Client: The target is prolactin-2A1-like, from Nannospalax galili: MLLSLSQPCAGTLLLLLVTNVLLGKNTASDPVCYMWSNRCHLSFSDHFSQAVTVSQEIRDQVTDTFTEFDKQYTQDLEFNDRVPTCHTSSLAVPEKEEEAQQMKPVILLKLTHTLLGAWTNPLQHLVEEMGSLQGAPAALLSNATEIEENHKGLLEGVRKLIRRVEDKENKNYPAWSGLESLQSDNEDTRLFAFYNLFRCLIKDSETATTHLKHLRCQMDPYSEC

The starting minibinder is: KKLTLKQAIDMGEFMVKYFKGELKEAGNDDEEIKEIIDELKFLIAKAKKTGDHEELEEYKASL

A model of the two together, with the target as the first chain:
């Protein structure tokens, strides 16, 4: 008999799996508070710590996804020599740490919100168009989806912070015009559109992470800075 | 990381705005939030007057 009728072996494995899931859920960030609800009893400092954590996860996910994309599709195409053209370059966001540290927190948070919001449209299309890549691994497709979902969560969290300090939110993001290139019949044009999108997203996710880390440090200078 | 006086006051004022928004969401009827706002305002005023923002930093880091 391959498995006895005894529950101890099967039940022990299920209990260990359930315990690990429950303990991970209880020791990880609260999934409801990951959506930045004030009804989750999240402290003020926890809001910024959670924002930093999610922004770092996005930055790492984008970097890893770009690395896999480049290895499979573009590493032999000399795209690295070209300066990226980013739709967000029209935003006057501080990229230097020292410059960001001298801004008023409400101004820096509003710039960070605008920077993140500018990526809603490109990320939706990235997820939709990634399937058009010949031989795209399932992992590449799932990574793009996960990046968009984490970005939605971060953007909602930042938006909730802004709603507490402002009566209105600004949704005037720089327009992204990259969709036609993502859908191009010319393969080199299409591959460069993805390449440029990833390089711009890496840059902007790093900038957003830098902003959020400085806000956390300005709120709590005794924390990890 | 030691903040400048300006940085400490600017973040304190941001937090006052934030907690005023929280109070408004609670229907203006949350005594704990009112106490946080009052203490932040007091410590901001003290920091502006004296130049010593250590109490403000300790208090806002506790929130």
């Amino acid at each position: 008999m391959l498995l006895s009728l005894s529950q101890p072996c099967a039940g022990t494995l299920l209990l260990l799996l359930v315990t690990n899931v429950l303990l991970g859920k209880n020791t990880a960030s609260d999934p409801v508070c990951y959506m930045w609800s004030n009804r989750c009893h999240l402290s003020f400092s926890d809001h910024f710590s959670q924002a930093v954590t999610v922004s770092q996860e996005i930055r790492d996910q984008v970097t890893d996804t770009f690395t896999e994309f480049d290895k499979q599709y573009t590493q032999d195409l000399e795209f690295n020599d070209r300066v990226p053209t980013c739709h967000t370059s029209s935003l006057a966001v501080p990229e230097k740490e020292e410059e960001a540290q001298q801004m008023k927190p409400v101004i820096l948070l509003k710039l960070t919100h605008t920077l993140l919001g500018a990526w809603t449209n490109p990320l939706q299309h990235l997820v939709e168009e990634m399937g058009s890549l010949q031989g795209a691994p399932a992992a590449l497709l799932s990574n793009a989806t996960e990046i968009e979902e984490n970005h939605k969560g971060l953007l909602e969290g930042v938006r909730k912070l802004i709603r507490r300090v402002e009566d209105k939110e600004n949704k005037n993001y720089p327009a992204w015009s990259g969709l036609e290139s993502l859908q191009s019949d010319n393969e080199d044009t299409r591959l460069f559109a993805f390449y440029n999108l990833f390089r711009c997203l890496i840059k902007d996710s790093e900038t957003a992470t830098t902003h959020l880390k400085h806000l956390r440090c300005q709120m709590d200078p005794y924390s990890e800075c | 990381k030691k903040l400048t006086l300006k940085q400490a006051i600017d973040m304190g004022e941001f937090m006052v705005k934030y907690f005023k928004g929280e109070l408004k969401e609670a229907g203006n009827d949350d005594e704990e939030i009112k106490e946080i706002i009052d203490e932040l305002k007091f410590l901001i005023a003290k920091a502006k007057k004296t130049g010593d923002h250590e109490e403000l930093e300790e208090y806002k880091a506790s929130l």

Consultant: All structures and binding effects discussed here are model predictions and should not be taken as experimental findings.

Client: The first round is K60A, in the binder's helix 3, where K60 hydrogen-bonds to the backbone of target Q218. Would the mutation be predicted to help or hurt?

Consultant: Help, so this becomes the baseline, the design that further mutations build on. A60 makes no steady contact, but the pose shifts: binder K1 gains a hydrogen bond to target D220's backbone, and binder D10 a salt bridge with target K104. Removing the long lysine may let the binder settle more favorably.

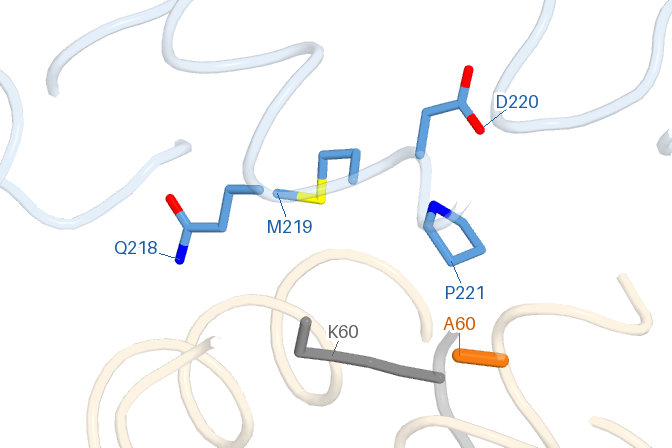
K60A near target Q218, M219, D220 and P221, with the old side chain gray, the new one orange and target residues blue. Here and below, any dashes link polar atoms that lie close in one sampled model; the text goes by what most predictions agree on, which may be fewer bonds.

Client: Next come E25T and L63R. E25, in helix 1, forms a salt bridge with target R164, while the terminal L63 grazes target S43 and F44. True or false: this variant is predicted to bind less tightly than the baseline.

Consultant: True, so neither is kept. T25 has no steady contact, and R63 only brushes F44. The lost contact with R164 or a charge beside a hydrophobic ring could be responsible.

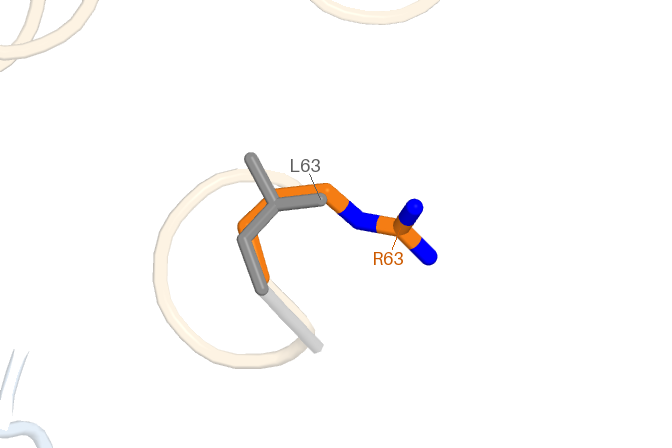
L63R, with no target residue close enough to be drawn.

Client: G21, in helix 1, lies just within reach of target R164. True or false: G21S changes predicted binding very little.

Consultant: False; it deteriorates, and G21 stays. Serine rests against R164, so the added contact brings no benefit. Perhaps this spot needs the room or backbone freedom of glycine.

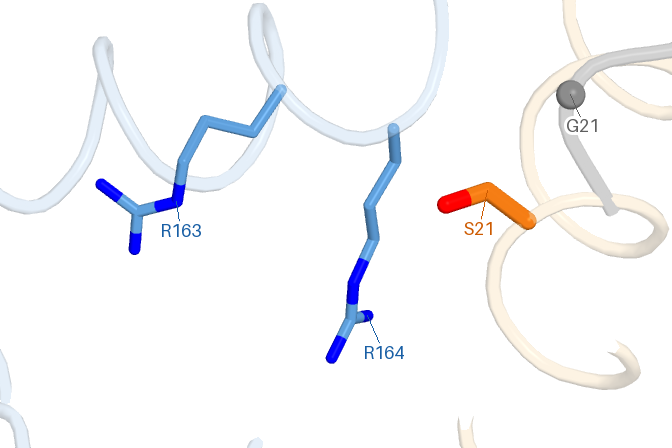
G21S near target R163 and R164.

Client: Now K1M, G21S and E32D together. K1 lies against target C217, P221 and C225 and hydrogen-bonds to the backbones of C217 and D220. G21 skims target R164, and E32, in helix 2, forms a salt bridge with target R39. Should we expect improvement?

Consultant: No, expect a decline; the baseline stands. M1 retains only C225, S21 again meets R164, and the shorter D32 trades its salt bridge for contact with target W36. G21S is unfavorable alone, so the other mutations need not be to blame.

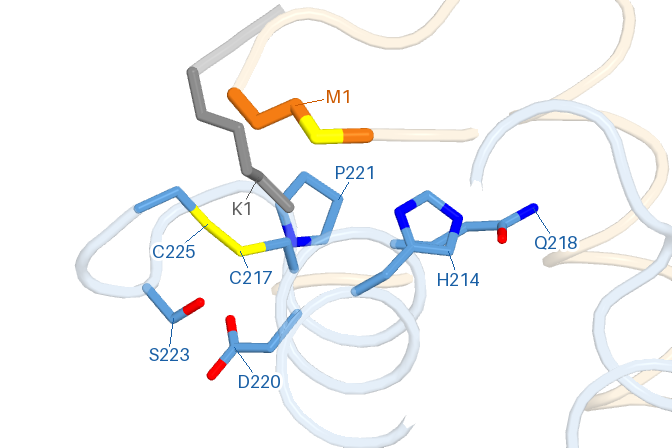
K1M near target H214, C217, Q218, D220, P221, S223 and C225.

Client: K1I alone replaces that same lysine, with its hydrogen bonds and packing around target C217 and P221. Is it predicted to be worse at binding?

Consultant: No, they're comparable, and K1 stays. I1 has no steady contact, which suggests the lysine's bonds add little, as can happen at a flexible chain end.

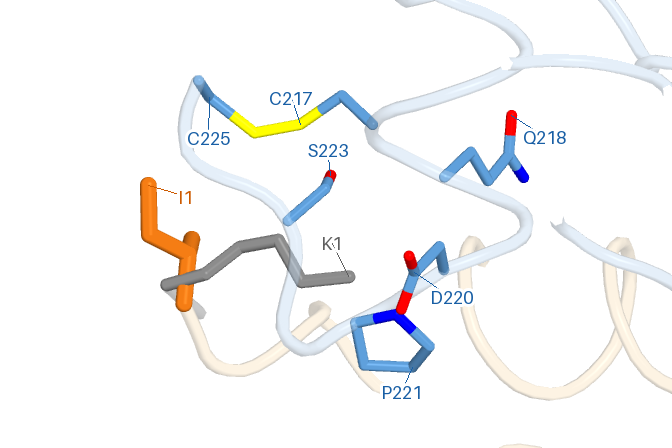
K1I near target C217, Q218, D220, P221, S223 and C225.

Client: K17, in helix 1, rests on target V165, and the loop residue D30 has no steady contact. Would K17F with D30T help or hurt in the predictions?

Consultant: Hurt, so both are dropped. F17 reaches target V106 and I162, while T30 stays clear. The pose shifts, taking binder F14 off target V165 and binder Y18 off target R164. The new ring may gain its contacts at its neighbors' expense, though D30T could contribute.

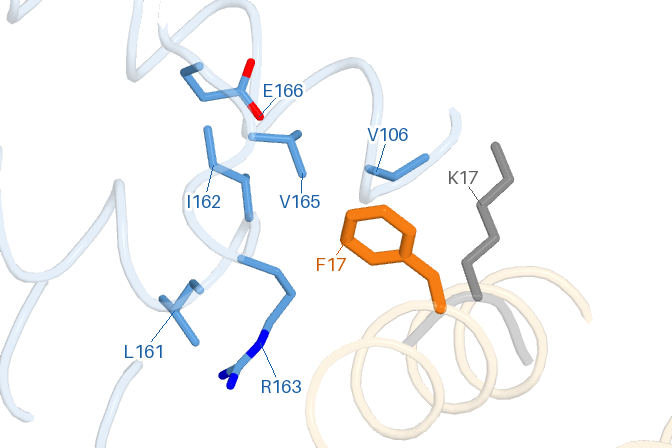
K17F near target V106, L161, I162, R163, V165 and E166.

Client: D10, in helix 1, pairs with target K104 and touches P105. True or false: D10Y is predicted to bind less tightly.

Consultant: True, by a wide margin, and D10 stays. Tyrosine lies against both residues but cannot form the salt bridge, and binder K1 and Q7 lose hydrogen bonds. An acid probably suits this spot beside a lysine better than a bulky neutral ring.

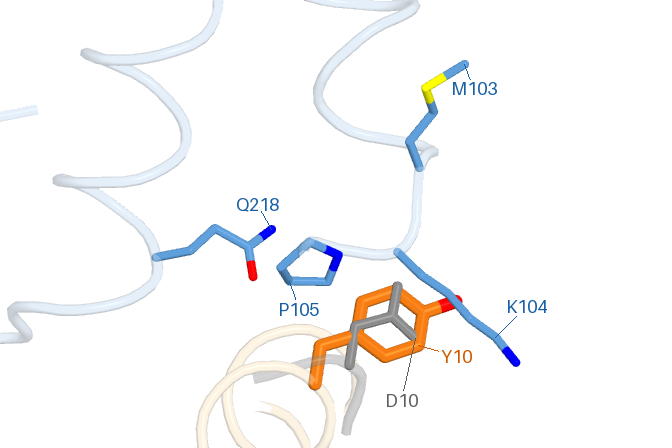
D10Y near target M103, K104, P105 and Q218.

Client: Next, F14Y with L63A. F14, in helix 1, sits among target F44, F48, P105, V106, L109, V165 and M219; L63 lightly touches target S43 and F44. True or false: predicted binding changes very little.

Consultant: False; it deteriorates sharply, and neither is kept. The variant has no reliably placed complex, so its contacts are unknown. Burying a hydroxyl in that hydrophobic pocket is a plausible cost, but L63A's share is unresolved.

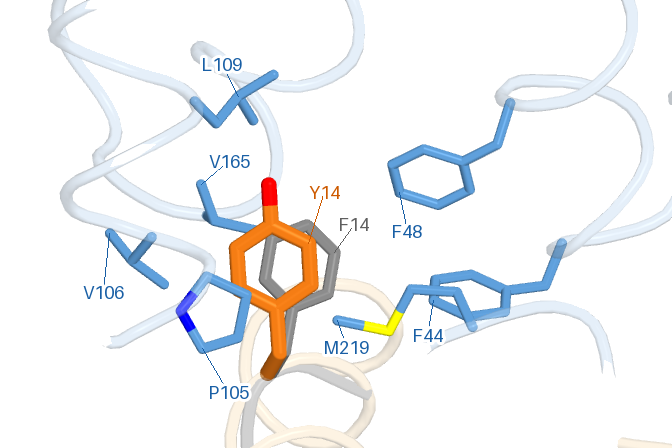
F14Y laid onto the earlier design's pose, near target F44, F48, P105, V106, L109, V165 and M219.

Client: Back to K17, which leans on target V165. If we introduce K17R, should we expect the binder to improve?

Consultant: No, expect no meaningful change, so K17 remains. Arginine keeps V165 and adds target V106 and a salt bridge with E166. That bridge may merely repay the cost of shedding water.

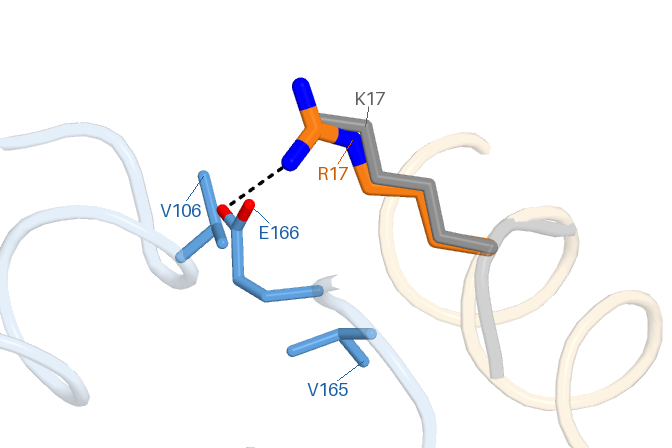
K17R near target V106, V165 and E166.

Client: Now K1V, F14M and K24N. K1 binds around target C217 and P221, F14 fills the hydrophobic pocket, and K24, in helix 1, pairs with target D167. Is this variant predicted to bind worse?

Consultant: Yes, far worse; all are discarded. V1 and N24 make no steady contact. M14 keeps target F44, F48, P105 and V106 but misses L109, V165 and M219. Since K1I is tolerated, I suspect the underfilled pocket or the lost salt bridge more than K1V.

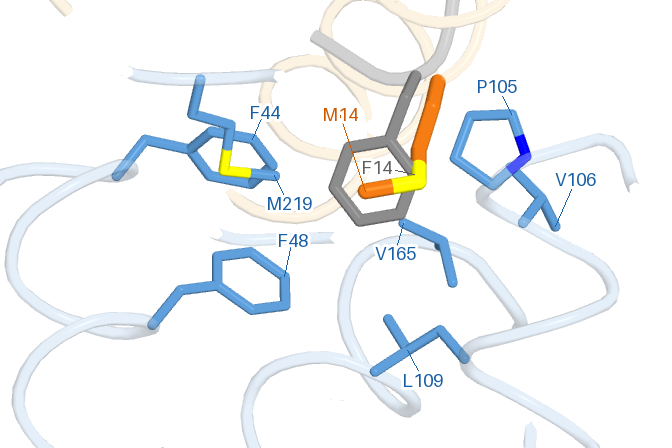
F14M near target F44, F48, P105, V106, L109, V165 and M219.

Client: E25L replaces the glutamate that pairs with target R164. Would that be expected to help or hurt?

Consultant: Help, and it joins the baseline. Leucine packs against R164, whose long side chain offers nonpolar surface that the shorter threonine does not steadily reach. Leucine also favors helices, and either effect could outweigh the salt bridge. Elsewhere, binder K2 gains hydrogen bonds to the backbones of target P221 and S223, while binder K1 and Y18 lose bonds.

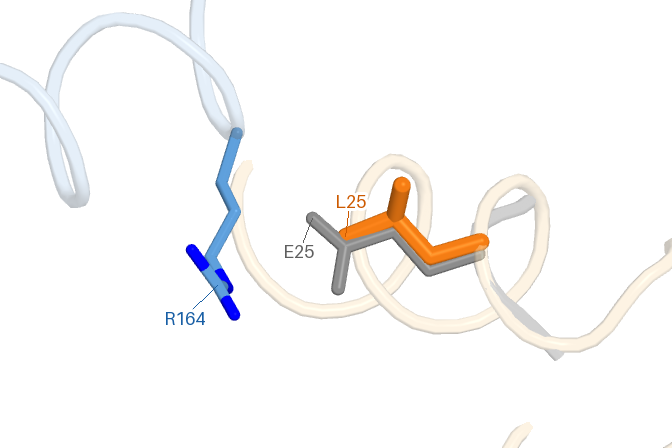
E25L near target R164.

Client: Next, D10E and E57N. In this baseline D10 touches only target P105, and E57, in helix 3, has no steady contact. True or false: the variant is predicted to bind less tightly.

Consultant: False; the prediction is tighter binding, and both carry forward. The pose shifts, with the longer E10 lying against target K104 and P105 and hydrogen-bonding to Q218. N57 settles on target P221 and Y222, perhaps helped by losing a negative charge near target D220. Either mutation could account for the gain.

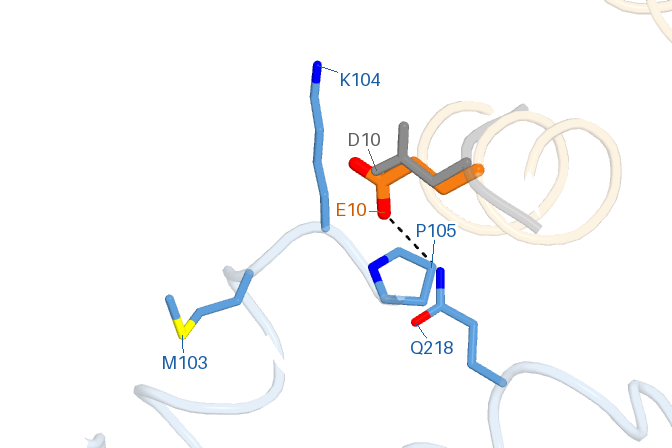
D10E near target M103, K104, P105 and Q218.

Client: E10D shortens the residue that now meets target K104, P105 and Q218. It comes with K48E, at a helix 2 position with no steady contact. True or false: predicted binding changes very little.

Consultant: False; it deteriorates, so the baseline holds. D10 keeps K104 and P105 but loses the bond to Q218, and E48 stays out of contact. This fits a benefit from glutamate's reach, although the charge reversal could also matter.

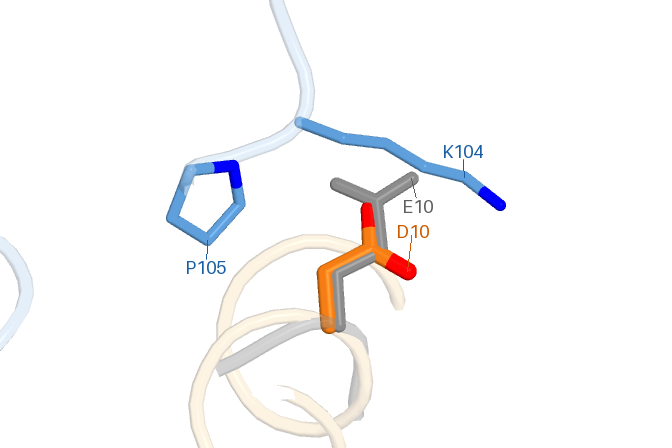
E10D near target K104 and P105, with the old binder laid onto the new pose.

Client: Now K1M, E39K and K41E. K1 currently touches only target C225, and the other two, in helix 2, have no steady contact. Should we expect improvement?

Consultant: Yes, improvement is expected, and all three enter the baseline. M1 nestles against target H214, C217, P221 and C225, with a backbone-to-backbone hydrogen bond to P221. Binder M15 gains target M219 and binder F19 gains target F44, though E10 loses its bond to Q218. Methionine's flexible, nonpolar chain may suit this patch, but it touches much less in the earlier K1M variant. K39 and E41 remain off the interface and could act indirectly.

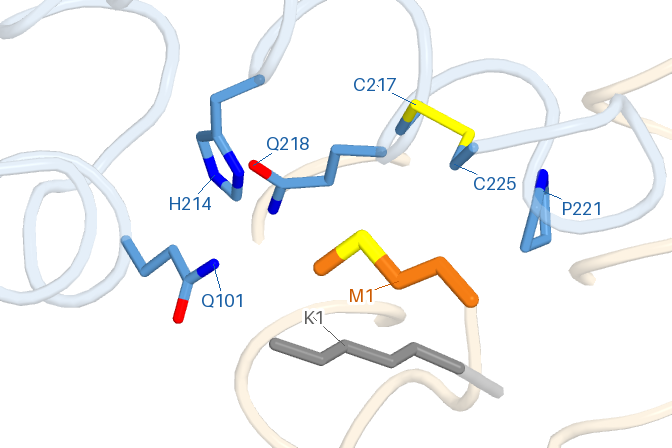
K1M near target Q101, H214, C217, Q218, P221 and C225.

Client: Next are E22M, E32W and L63M. E22, in helix 1, pairs with target R164, and E32 with target R39. L63 now packs against target F44, and their backbones hydrogen-bond. Is the variant predicted to bind worse?

Consultant: Yes, much worse, and none is kept. No dependable pose emerges. Removing the acidic partners of both arginines is a likely cause, but the mutations cannot be judged separately.

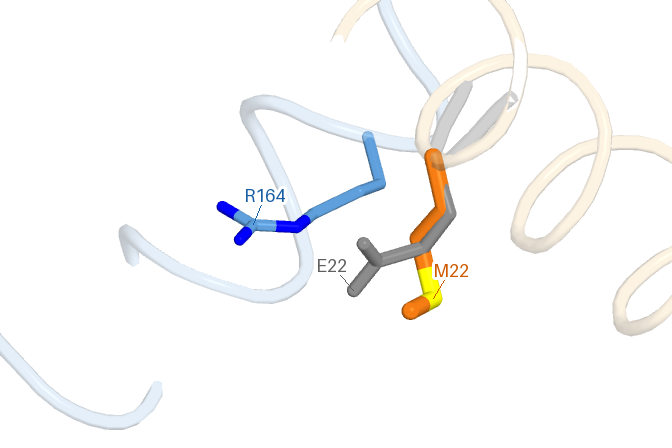
E22M laid onto the earlier design's pose, near target R164.

Client: L3, in the opening loop, rests on target Q218 and P221. Would L3D help or hurt predicted binding?

Consultant: Hurt, so L3 stays. Aspartate makes no steady contact, the pose shifts, and binder M1 loses target C217 and its bond to P221. A short, charged side chain probably cannot cover the proline and steady this end as leucine does.

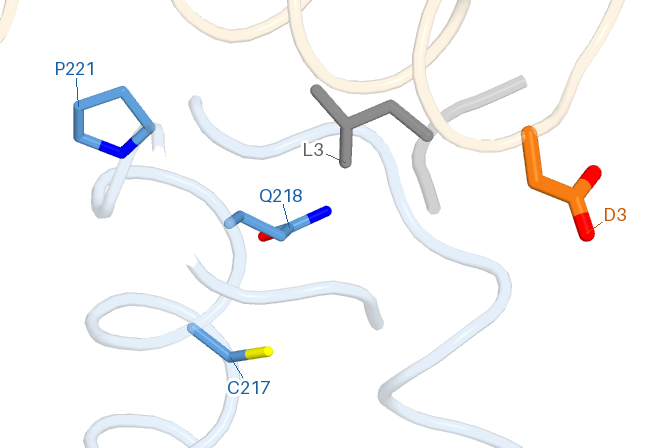
L3D near target C217, Q218 and P221.

Client: Y18, in helix 1, lies against target F44, L161, R164 and V165. True or false: Y18F is predicted to bind less tightly.

Consultant: True, far less tightly, and Y18 stays. Phenylalanine keeps all but V165, while binder F14 and M15 come off target M219. The hydroxyl seems important, but it has no steady hydrogen bond in this baseline, so the contacts don't explain so large a drop.

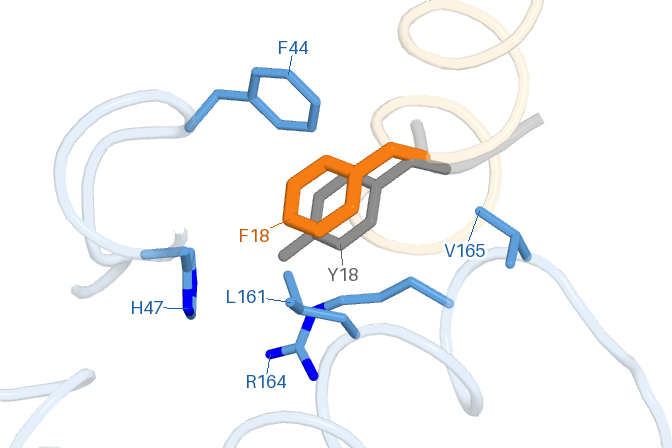
Y18F near target F44, H47, L161, R164 and V165.

Client: E10 touches target K104 and P105, and M15, in helix 1, touches target F44 and M219. True or false: E10Y with M15G changes predicted binding very little.

Consultant: False; it falls steeply, and both are rejected. The complex is too uncertain to read contacts from. Tyrosine at position 10 already fares badly alone, and glycine probably removes hydrophobic packing while loosening the helix.

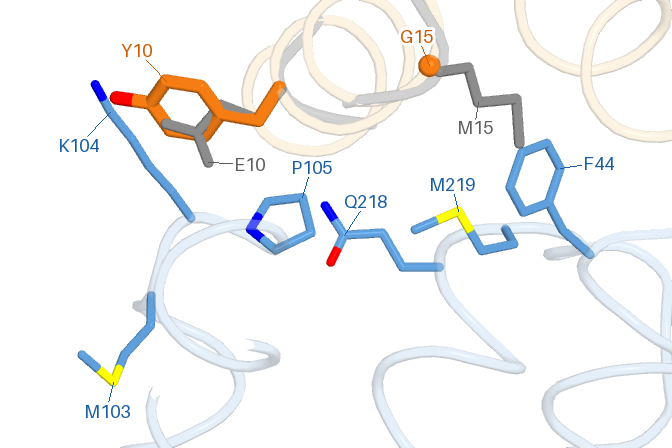
E10Y and M15G laid onto the earlier design's pose, near target F44, M103, K104, P105, Q218 and M219.

Client: Which design comes out best overall?

Consultant: The one carrying K1M, D10E, E25L, E39K, K41E, E57N and K60A. It is predicted to bind far better than the start, with a confidently modelled interface. Its sequence is: MKLTLKQAIEMGEFMVKYFKGELKLAGNDDEEIKEIIDKLEFLIAKAKKTGDHEELNEYAASL

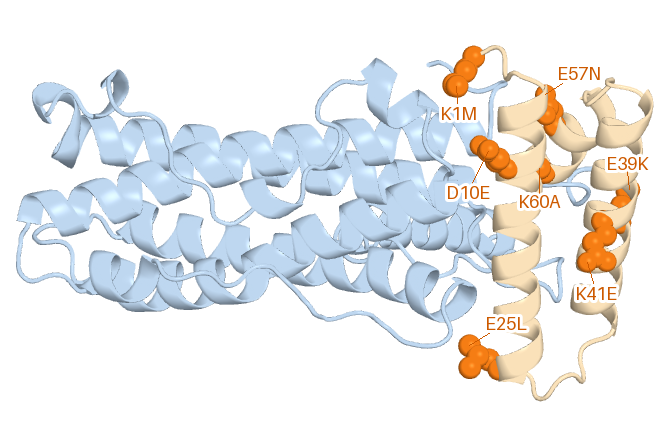
The whole final complex, with the target pale blue, the binder pale orange and side chains that differ from the start as orange spheres.

Client: What does this target want from a binder?

Consultant: The predictions favor a hydrophobic face on helix 1. Binder F14 fills the pocket around target F44, P105, V106, L109 and V165, with M11 and M15 covering target M219 and Y18 lying against target L161 and R164. At the edges they favor acids beside the target's basic residues: binder E10 by K104, E22 by R164 and E32 by R39. Position 25 does better with leucine than glutamate.

Around target P221 and Y222, they favor uncharged side chains, namely binder M1, L3 and N57, with a small alanine at 60. Several of these preferences rest on combined mutations and are less certain.

They argue against tyrosine at binder position 10, serine at 21, aspartate at 3 and removing Y18's hydroxyl. More tentatively, avoid replacing F14, putting a ring at 17 or glycine at 15, or stripping the acids from 22 and 32 together.